Student: This site, on a bacterial plasmid stabilization system protein, mixes strand backbone with greasy and charged side chains. How can one nanobody satisfy the polar groups while shielding the hydrophobic ones from water?

The target sequence is: MRLSFTNRFVKAYKKLPRQIREATDKQLGLLLSDPNHPSLNMKKMQGVPDIWEARVTKSYRFTFQIDDEVYTLRNIGPHDILEKP

The starting nanobody is: EVQLLESGGGEVQPGGSLRLSCAASGFTGEFLAMSWYRQAPGKQREWVSTILLGGSTIYAESVKGRFTISRDNAKNTLYLQMSSLRAEDTAVYYCAKVWGGGGTIGGPDGDFDYWGQGTLVTVKP

In silico complex, binder last:
């Protein structure tokens, strides 16, 4: 599997507090190496086609699509980003 | 303007160690991802390892446990510590860095904003 970075994700990622960036990196590493790891809490989102969410911390989530062995990273931020995944 | 320069390659016996360096110049800021790739003669370019902005490291299965990626942000330098080297590690090693969106890591077809010229590692038979 591969990680693909969208401009939207990169912009949001670079604005995160340092500790949240570090936690996000850990989760991205797990997504590549052990996608079944329970800390990811990966879920397919309802109401949107082929978009998934995963956990970074209690308050932070990221969203992605899965296509042809690629995780396309869409957004990262506080939980309310799930309103615009 | 942005230039990546790899160094530290050379000849080594099987089981030996080398440390590769990749110095960046002409850039002020933080890269999202920094990666090592390699290309053996007659083969496709192969992803080796990545370090992400927040410090997490990821390795190809073929090098896990033998290679360690690291960085020094103050010097804008990426490192690859290679140990337990084998003949199949013989290749030109490239560093690559992602600044913005559109980049891809983890596969042979990474899209990166900047690439270096490469440094040759030869592991003697």
């Amino acid at each position: 599997m591969r990680l693909s970075f969208t401009n939207r994700f990169v912009k949001a990622y670079k604005k995160l507090p340092r500790q949240i960036r570090e936690a996000t990196d850990k989760q991205l590493g797990l997504l590549l190496s052990d996608p079944n790891h329970p800390s990811l809490n990966m879920k397919k989102m309802q109401g949107v086609p082929d978009i998934w969410e995963a956990r970074v911390t209690k308050s932070y989530r990221f969203t992605f699509q899965i296509d042809d062995e690629v995780y396309t990273l869409r957004n990262i931020g506080p939980h309310d980003i799930l309103e615009k995944p | 303007e942005v230039q990546l320069l790899e160094s530290g390659g050379g000849e080594v016996q099987p089981g030996g160690s080398l440390r590769l360096s990749c110095a960046a110049s002409g850039f002020t800021g933080e890269f999202l991802a920094m990666s090592w790739y390699r290309q053996a003669p007659g083969k496709q370019r192969e992803w080796v390892s990545t370090i992400l902005l927040g410090g997490s490291t990821i390795y190809a299965e073929s090098v896990k446990g033998r290679f360690t990626i690291s960085r020094d942000n103050a010097k804008n330098t990426l490192y690859l510590q290679m140990s337990s080297l084998r003949a199949e590690d013989t290749a030109v090693y490239y560093c690559a860095k992602v600044w913005g969106g559109g980049g891809t890591i983890g596969g042979p077809d990474g899209d990166f904003d900047y690439w270096g010229q490469g440094t040759l590692v030869t592991v003697k038979p």

Tutor: We can explore that through edits, each made on the best design so far, called the parent. All structures and binding effects here are computed predictions rather than measurements. Numbering runs sequentially along each chain, without an antibody scheme.

Student: The first round is G102D in CDR3, where Gly102 shares a backbone-to-backbone hydrogen bond with target Phe5. What happens?

Tutor: The variant is predicted to bind more weakly, so the parent stays. No reliable pose emerges, but a carboxylate may be costly to fit so close to the target's backbone.

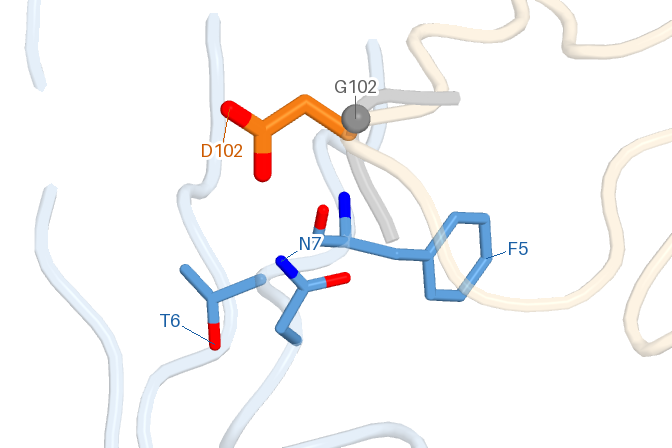
G102D is shown near target Phe5, Thr6 and Asn7, with the old side chain gray, the new one orange and target residues blue. These views use one predicted model apiece and draw its polar contacts as dashes; the text goes by what most predictions agree on, which may be fewer bonds.

Student: What about A33G in CDR1? Ala33 has no consistent contact with the target.

Tutor: The predicted effect is negative, and the edit is dropped. The complex cannot be placed with confidence, so contacts offer no explanation. Glycine might loosen the nanobody's own structure.

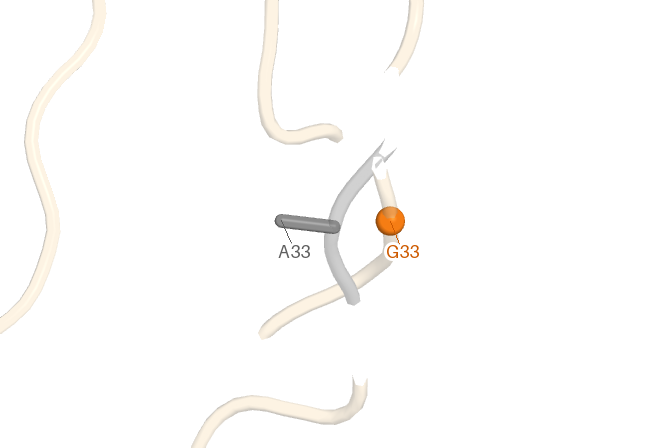
A33G is shown with no target residue close enough to draw.

Student: Gly101 in CDR3 has a backbone hydrogen bond with target Asn7. How does G101N fare?

Tutor: It gives a predicted loss and is set aside. The pose is uncertain; perhaps this part of the loop needs glycine's small size or its freedom to bend.

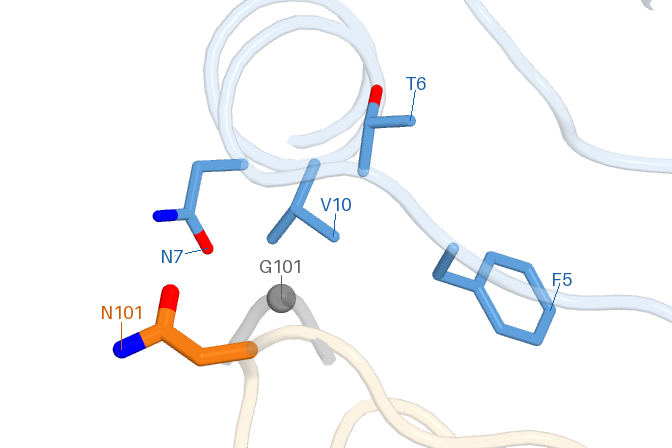
G101N is shown beside target Phe5, Thr6, Asn7 and Val10.

Student: In CDR2, Gly55 makes a backbone hydrogen bond with target Asp25. What does G55R do?

Tutor: Predicted binding is essentially unchanged, and the parent keeps glycine. Arg55 makes the same backbone bond but no salt bridge with that aspartate, suggesting that the side chain adds little.

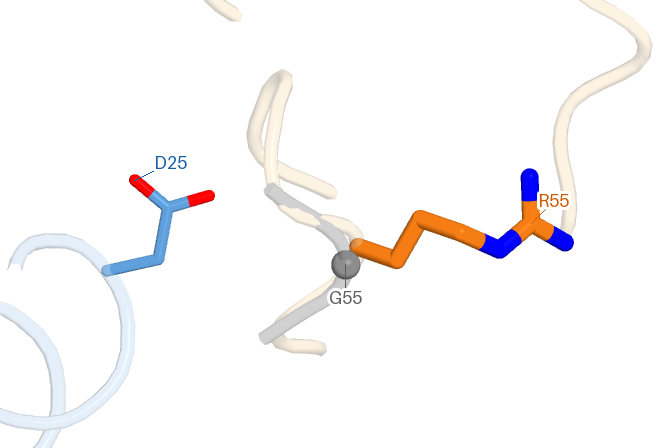
G55R is shown with target Asp25.

Student: Ile105 in CDR3 pairs its backbone with target Leu3 and rests against both Leu3 and Phe5. And I105M?

Tutor: That brings a large predicted loss, so isoleucine stays. There is no dependable pose to inspect. Methionine is also hydrophobic, but its flexible, unbranched chain may brace this segment poorly.

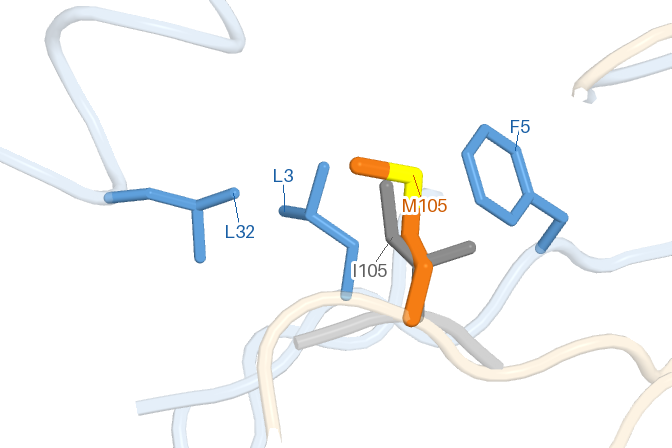
I105M is shown near target Leu3, Phe5 and Leu32.

Student: Trp99 in CDR3 only grazes target Val10 and Lys14. What comes of W99Y?

Tutor: This design is predicted to bind more tightly and becomes the parent. Tyr99 forms a hydrogen bond with target Lys14 that involves backbone. The smaller ring probably allows a defined polar contact where tryptophan fits loosely.

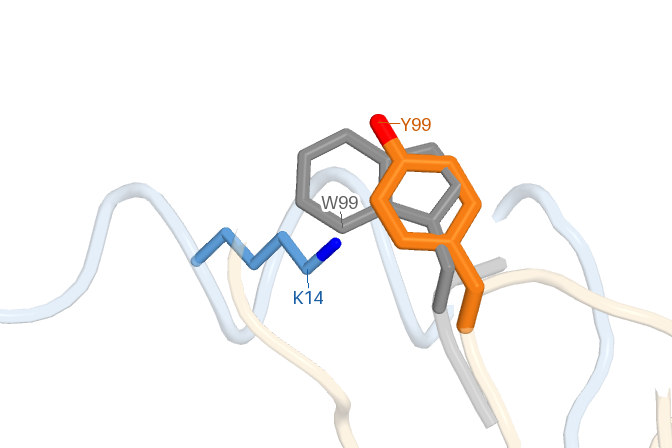
W99Y is shown next to target Lys14.

Student: The nanobody's own Leu32, in CDR1, lies against target Phe5 and Tyr13. How about L32S?

Tutor: The predicted effect is strongly negative, and the parent stands. No trustworthy pose results. A small polar serine presumably cannot cover those aromatic rings as a hydrophobic side chain does.

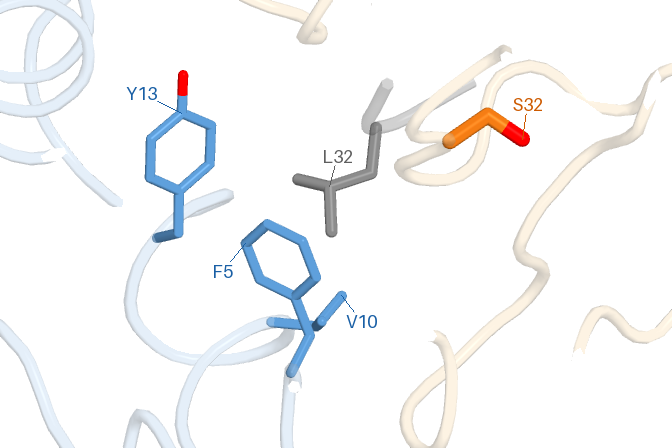
L32S is shown with target Phe5, Val10 and Tyr13.

Student: In the parent, Ser56 of CDR2 sits against target Asp25. What follows from S56L?

Tutor: A large predicted gain follows, and Leu56 joins Tyr99 in the parent. It touches target Asp25, Leu28 and Gly29 and adds a backbone hydrogen bond with Asp25. Leucine likely covers nonpolar helix surface beyond serine's reach.

The change also spreads. Binder Glu30 gains a backbone hydrogen bond with target Lys14, while binder Leu52 and Leu53 reach target Phe5 and Arg21, respectively. Binder Ile58 leaves target Gly29, and binder Gly101 and Gly102 lose their bonds to target Asn7 and Phe5.

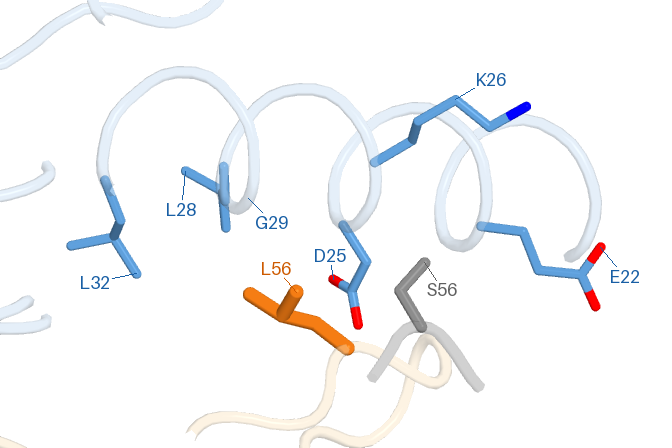
S56L is shown among target residues including Asp25, Leu28 and Gly29.

Student: So Leu52 in CDR2 now touches target Phe5 and Asp25. What does L52W give?

Tutor: It is predicted to bind much more weakly and is discarded. Trp52 contacts target Leu3, Phe5 and Leu28 but leaves Asp25, while binder Val98 and Ile105 pick up target Phe5 and Leu3. Added contacts need not mean a better fit: the bulky ring may sit awkwardly between strand and helix.

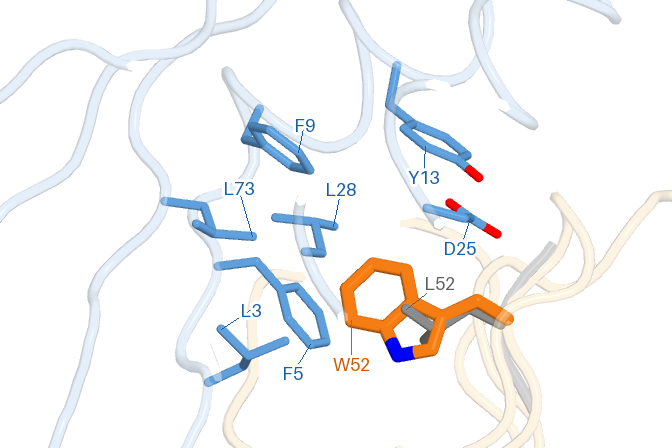
L52W is shown among target residues including Leu3, Phe5, Asp25 and Leu28.

Student: Binder Leu32 currently meets target Val10 and Tyr13. What happens with L32F?

Tutor: The predicted effect is positive, and the edit is carried forward. Phe32 keeps both contacts and reaches target Phe5, so its broad ring probably fills this aromatic patch better. Binder Glu30 also gains a salt bridge with target Arg21, although binder Leu56 and Thr104 lose touch with target Gly29 and Arg2.

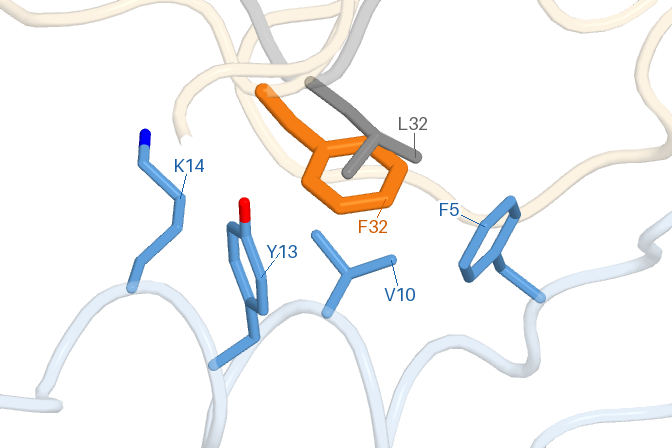
L32F is shown beside target Phe5, Val10, Tyr13 and Lys14.

Student: How does L52H go, replacing the leucine against target Phe5 and Asp25?

Tutor: The predicted loss is large, so leucine remains. The model settles on no convincing pose. Histidine's flat, polar ring may be a poor substitute for an aliphatic group beside the target's phenylalanine.

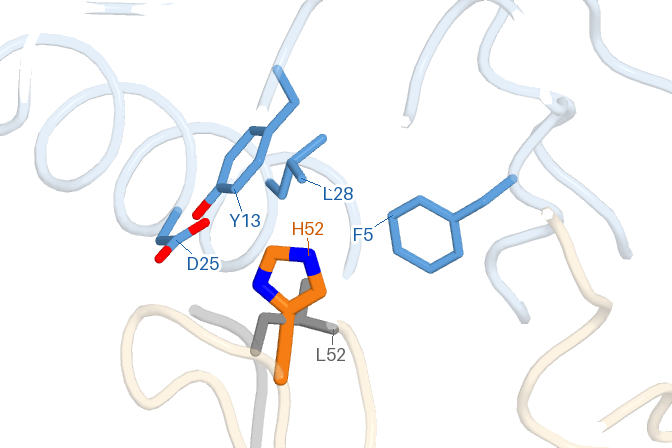
L52H is shown near target Phe5, Tyr13, Asp25 and Leu28.

Student: Binder Ile105 still pairs with the backbone of target Leu3 and leans on Phe5. What about I105L?

Tutor: The predicted effect is neutral, and the parent keeps isoleucine. Leu105 preserves both interactions, which suggests that either branched hydrophobic side chain suits this spot.

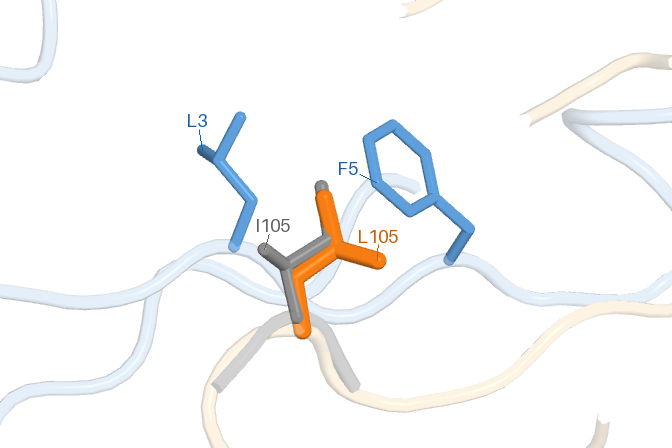
I105L is shown with target Leu3 and Phe5.

Student: Binder Gly102 now has its backbone hydrogen bond with target Asn7. What does G102S change?

Tutor: Predicted binding stays about level, so the edit is not adopted. Ser102 keeps the bond and touches target Thr6. Binder Phe32, Leu56 and Val98 gain contact with target Phe9, Gly29 and Phe5, respectively, while binder Leu52 loses Phe5. A small neutral side chain seems acceptable here, though the aspartate round has a different parent and is not directly comparable.

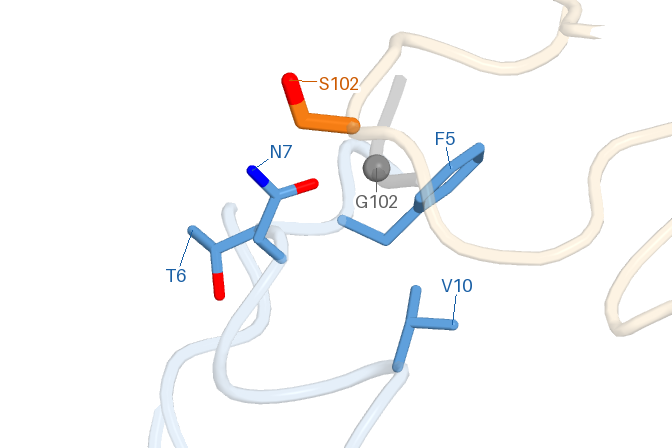
G102S is shown beside target Phe5, Thr6, Asn7 and Val10.

Student: Ile58 in CDR2 rests on the target's Leu32. How does I58V compare?

Tutor: There is no clear predicted change, and isoleucine is retained. The shorter valine only brushes that leucine, so this contact probably contributes little.

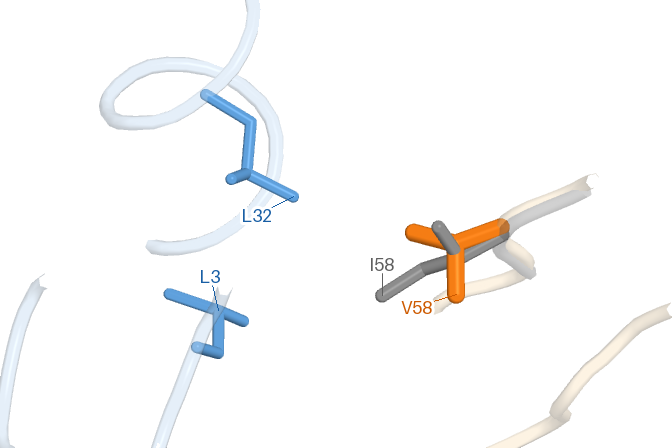
I58V is shown near target Leu3 and Leu32.

Student: Leu53 in CDR2 lies against target Tyr13 and Arg21. What is the result of L53F?

Tutor: The variant is predicted to bind far more weakly, leaving the parent in place. Phe53 touches the same partners, but binder Glu30 loses its salt bridge with target Arg21. Binder Gly102 switches its backbone bond from target Asn7 to Phe5, and binder Gly101 takes up Asn7. The larger ring may disturb the arginine and the seating of the loops.

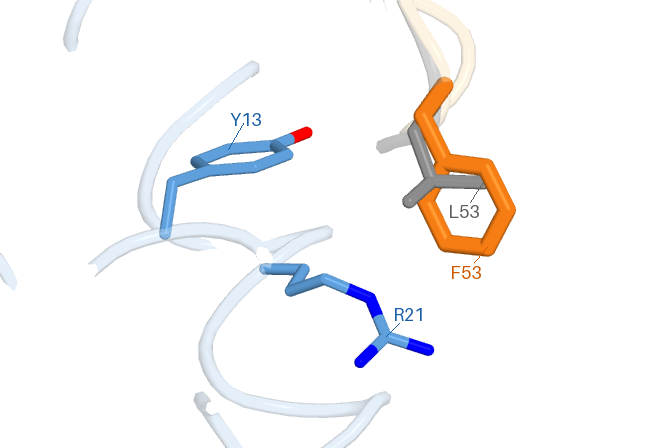
L53F is shown with target Tyr13 and Arg21.

Student: And I105R, at the isoleucine that bonds to target Leu3 and covers Phe5?

Tutor: The predicted effect is sharply negative, and the edit is rejected. The pose shifts, leaving Arg105 without a stable contact. Binder Gly102, Gly103 and Thr104 lose their hydrogen bonds with target Asn7, Phe5 and Ser4, respectively. A long, charged side chain apparently cannot anchor this segment along the strand.

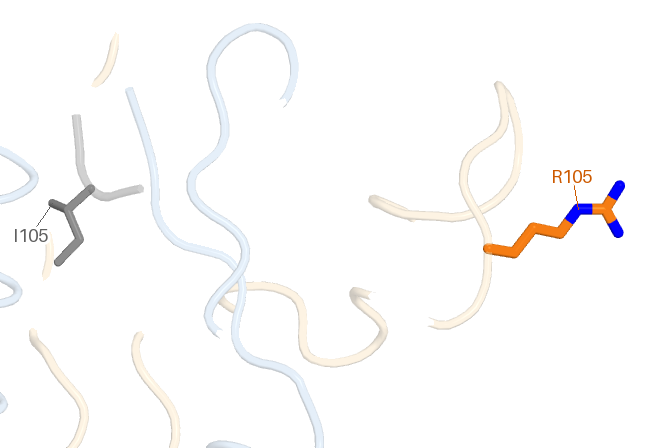
I105R is shown with the old binder laid onto the new pose and no target residue close enough to draw.

Student: What happens when L52T replaces the leucine touching target Phe5 and Asp25?

Tutor: A large loss is predicted, and the parent is unchanged. Thr52 hydrogen-bonds to target Asp25 but no longer reaches Phe5. Binder Leu56 loses its backbone bond with target Asp25 and its contact with Leu28, and binder Glu30 loses its salt bridge. The new polar bond evidently fails to make up for leucine's hydrophobic fit.

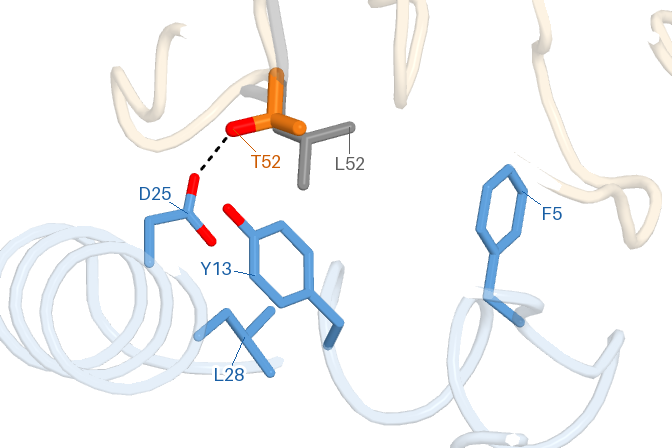
L52T is shown beside target Phe5, Tyr13, Asp25 and Leu28.

Student: Binder Leu56 sits on target Asp25 and Leu28, with a backbone bond to the aspartate. How does L56K fare?

Tutor: It is predicted to bind much more weakly, so leucine stays. Lys56 still touches target Asp25, but forms no salt bridge and loses both the backbone bond and Leu28. Binder Glu30 and Leu53 release target Arg21, and binder Leu52 leaves target Phe5. New contacts from binder Phe32, Gly102 and Thr104 to target Phe9, Phe5 and Arg2 do not compensate. Despite the nearby acid, this position seems to need hydrophobic bulk.

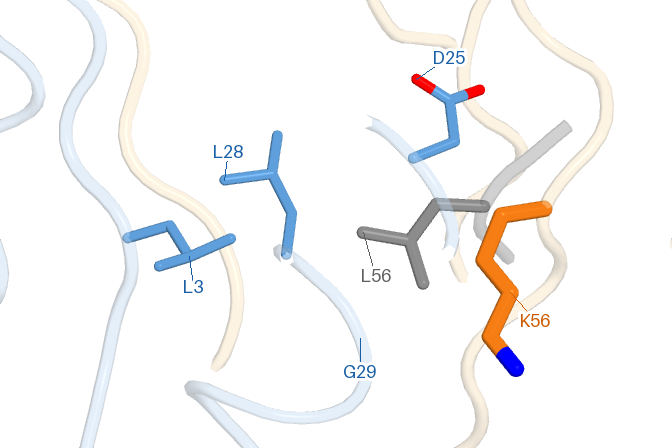
L56K is shown near target Leu3, Asp25, Leu28 and Gly29.

Student: Which design comes out best overall?

Tutor: The parent carrying W99Y, S56L and L32F does. It is predicted to bind far more tightly than the starting nanobody, and its interface is modelled with confidence.

Its sequence is: EVQLLESGGGEVQPGGSLRLSCAASGFTGEFFAMSWYRQAPGKQREWVSTILLGGLTIYAESVKGRFTISRDNAKNTLYLQMSSLRAEDTAVYYCAKVYGGGGTIGGPDGDFDYWGQGTLVTVKP

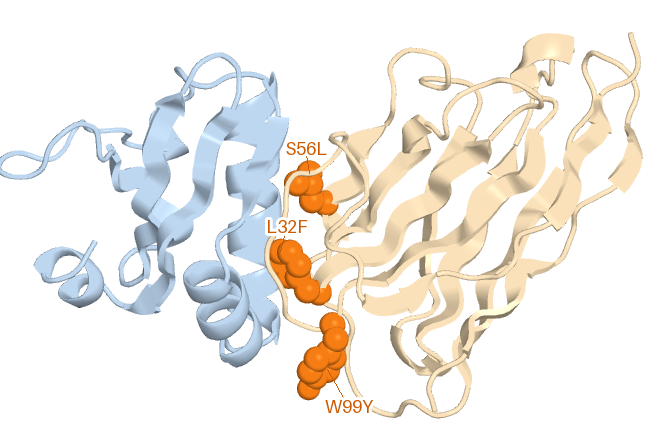
The whole final complex is shown with the target pale blue, the binder pale orange and the side chains changed by L32F, S56L and W99Y as orange spheres.

Student: What does this target want from a binder?

Tutor: The predictions favor closely fitted hydrophobic side chains surrounded by backbone hydrogen bonds. In CDR1, that means phenylalanine at 32 over target Phe5, Val10 and Tyr13. Binder Glu30 pairs with target Arg21, though no edit tests it alone. In CDR2, they favor leucines at 52, 53 and 56, with binder Gly54 and Gly55 making backbone bonds to target Asp25.

In CDR3, they favor tyrosine at 99 by target Lys14, glycine at 101 and a small neutral residue at 102. Binder residues 103 to 105 hydrogen-bond along the target strand from Leu3 to Phe5, with isoleucine or leucine at 105. Arginine at 55 and valine at 58 are tolerated without predicted benefit.

They disfavor serine at binder position 32, glycine at 33, lysine at 56, asparagine at 101, aspartate at 102, and methionine or arginine at 105. Bulky or polar replacements at 52 and phenylalanine at 53 also bring predicted losses. At this site, matching the shape of each hydrophobic patch appears more useful than placing an opposite charge beside the target's aspartate.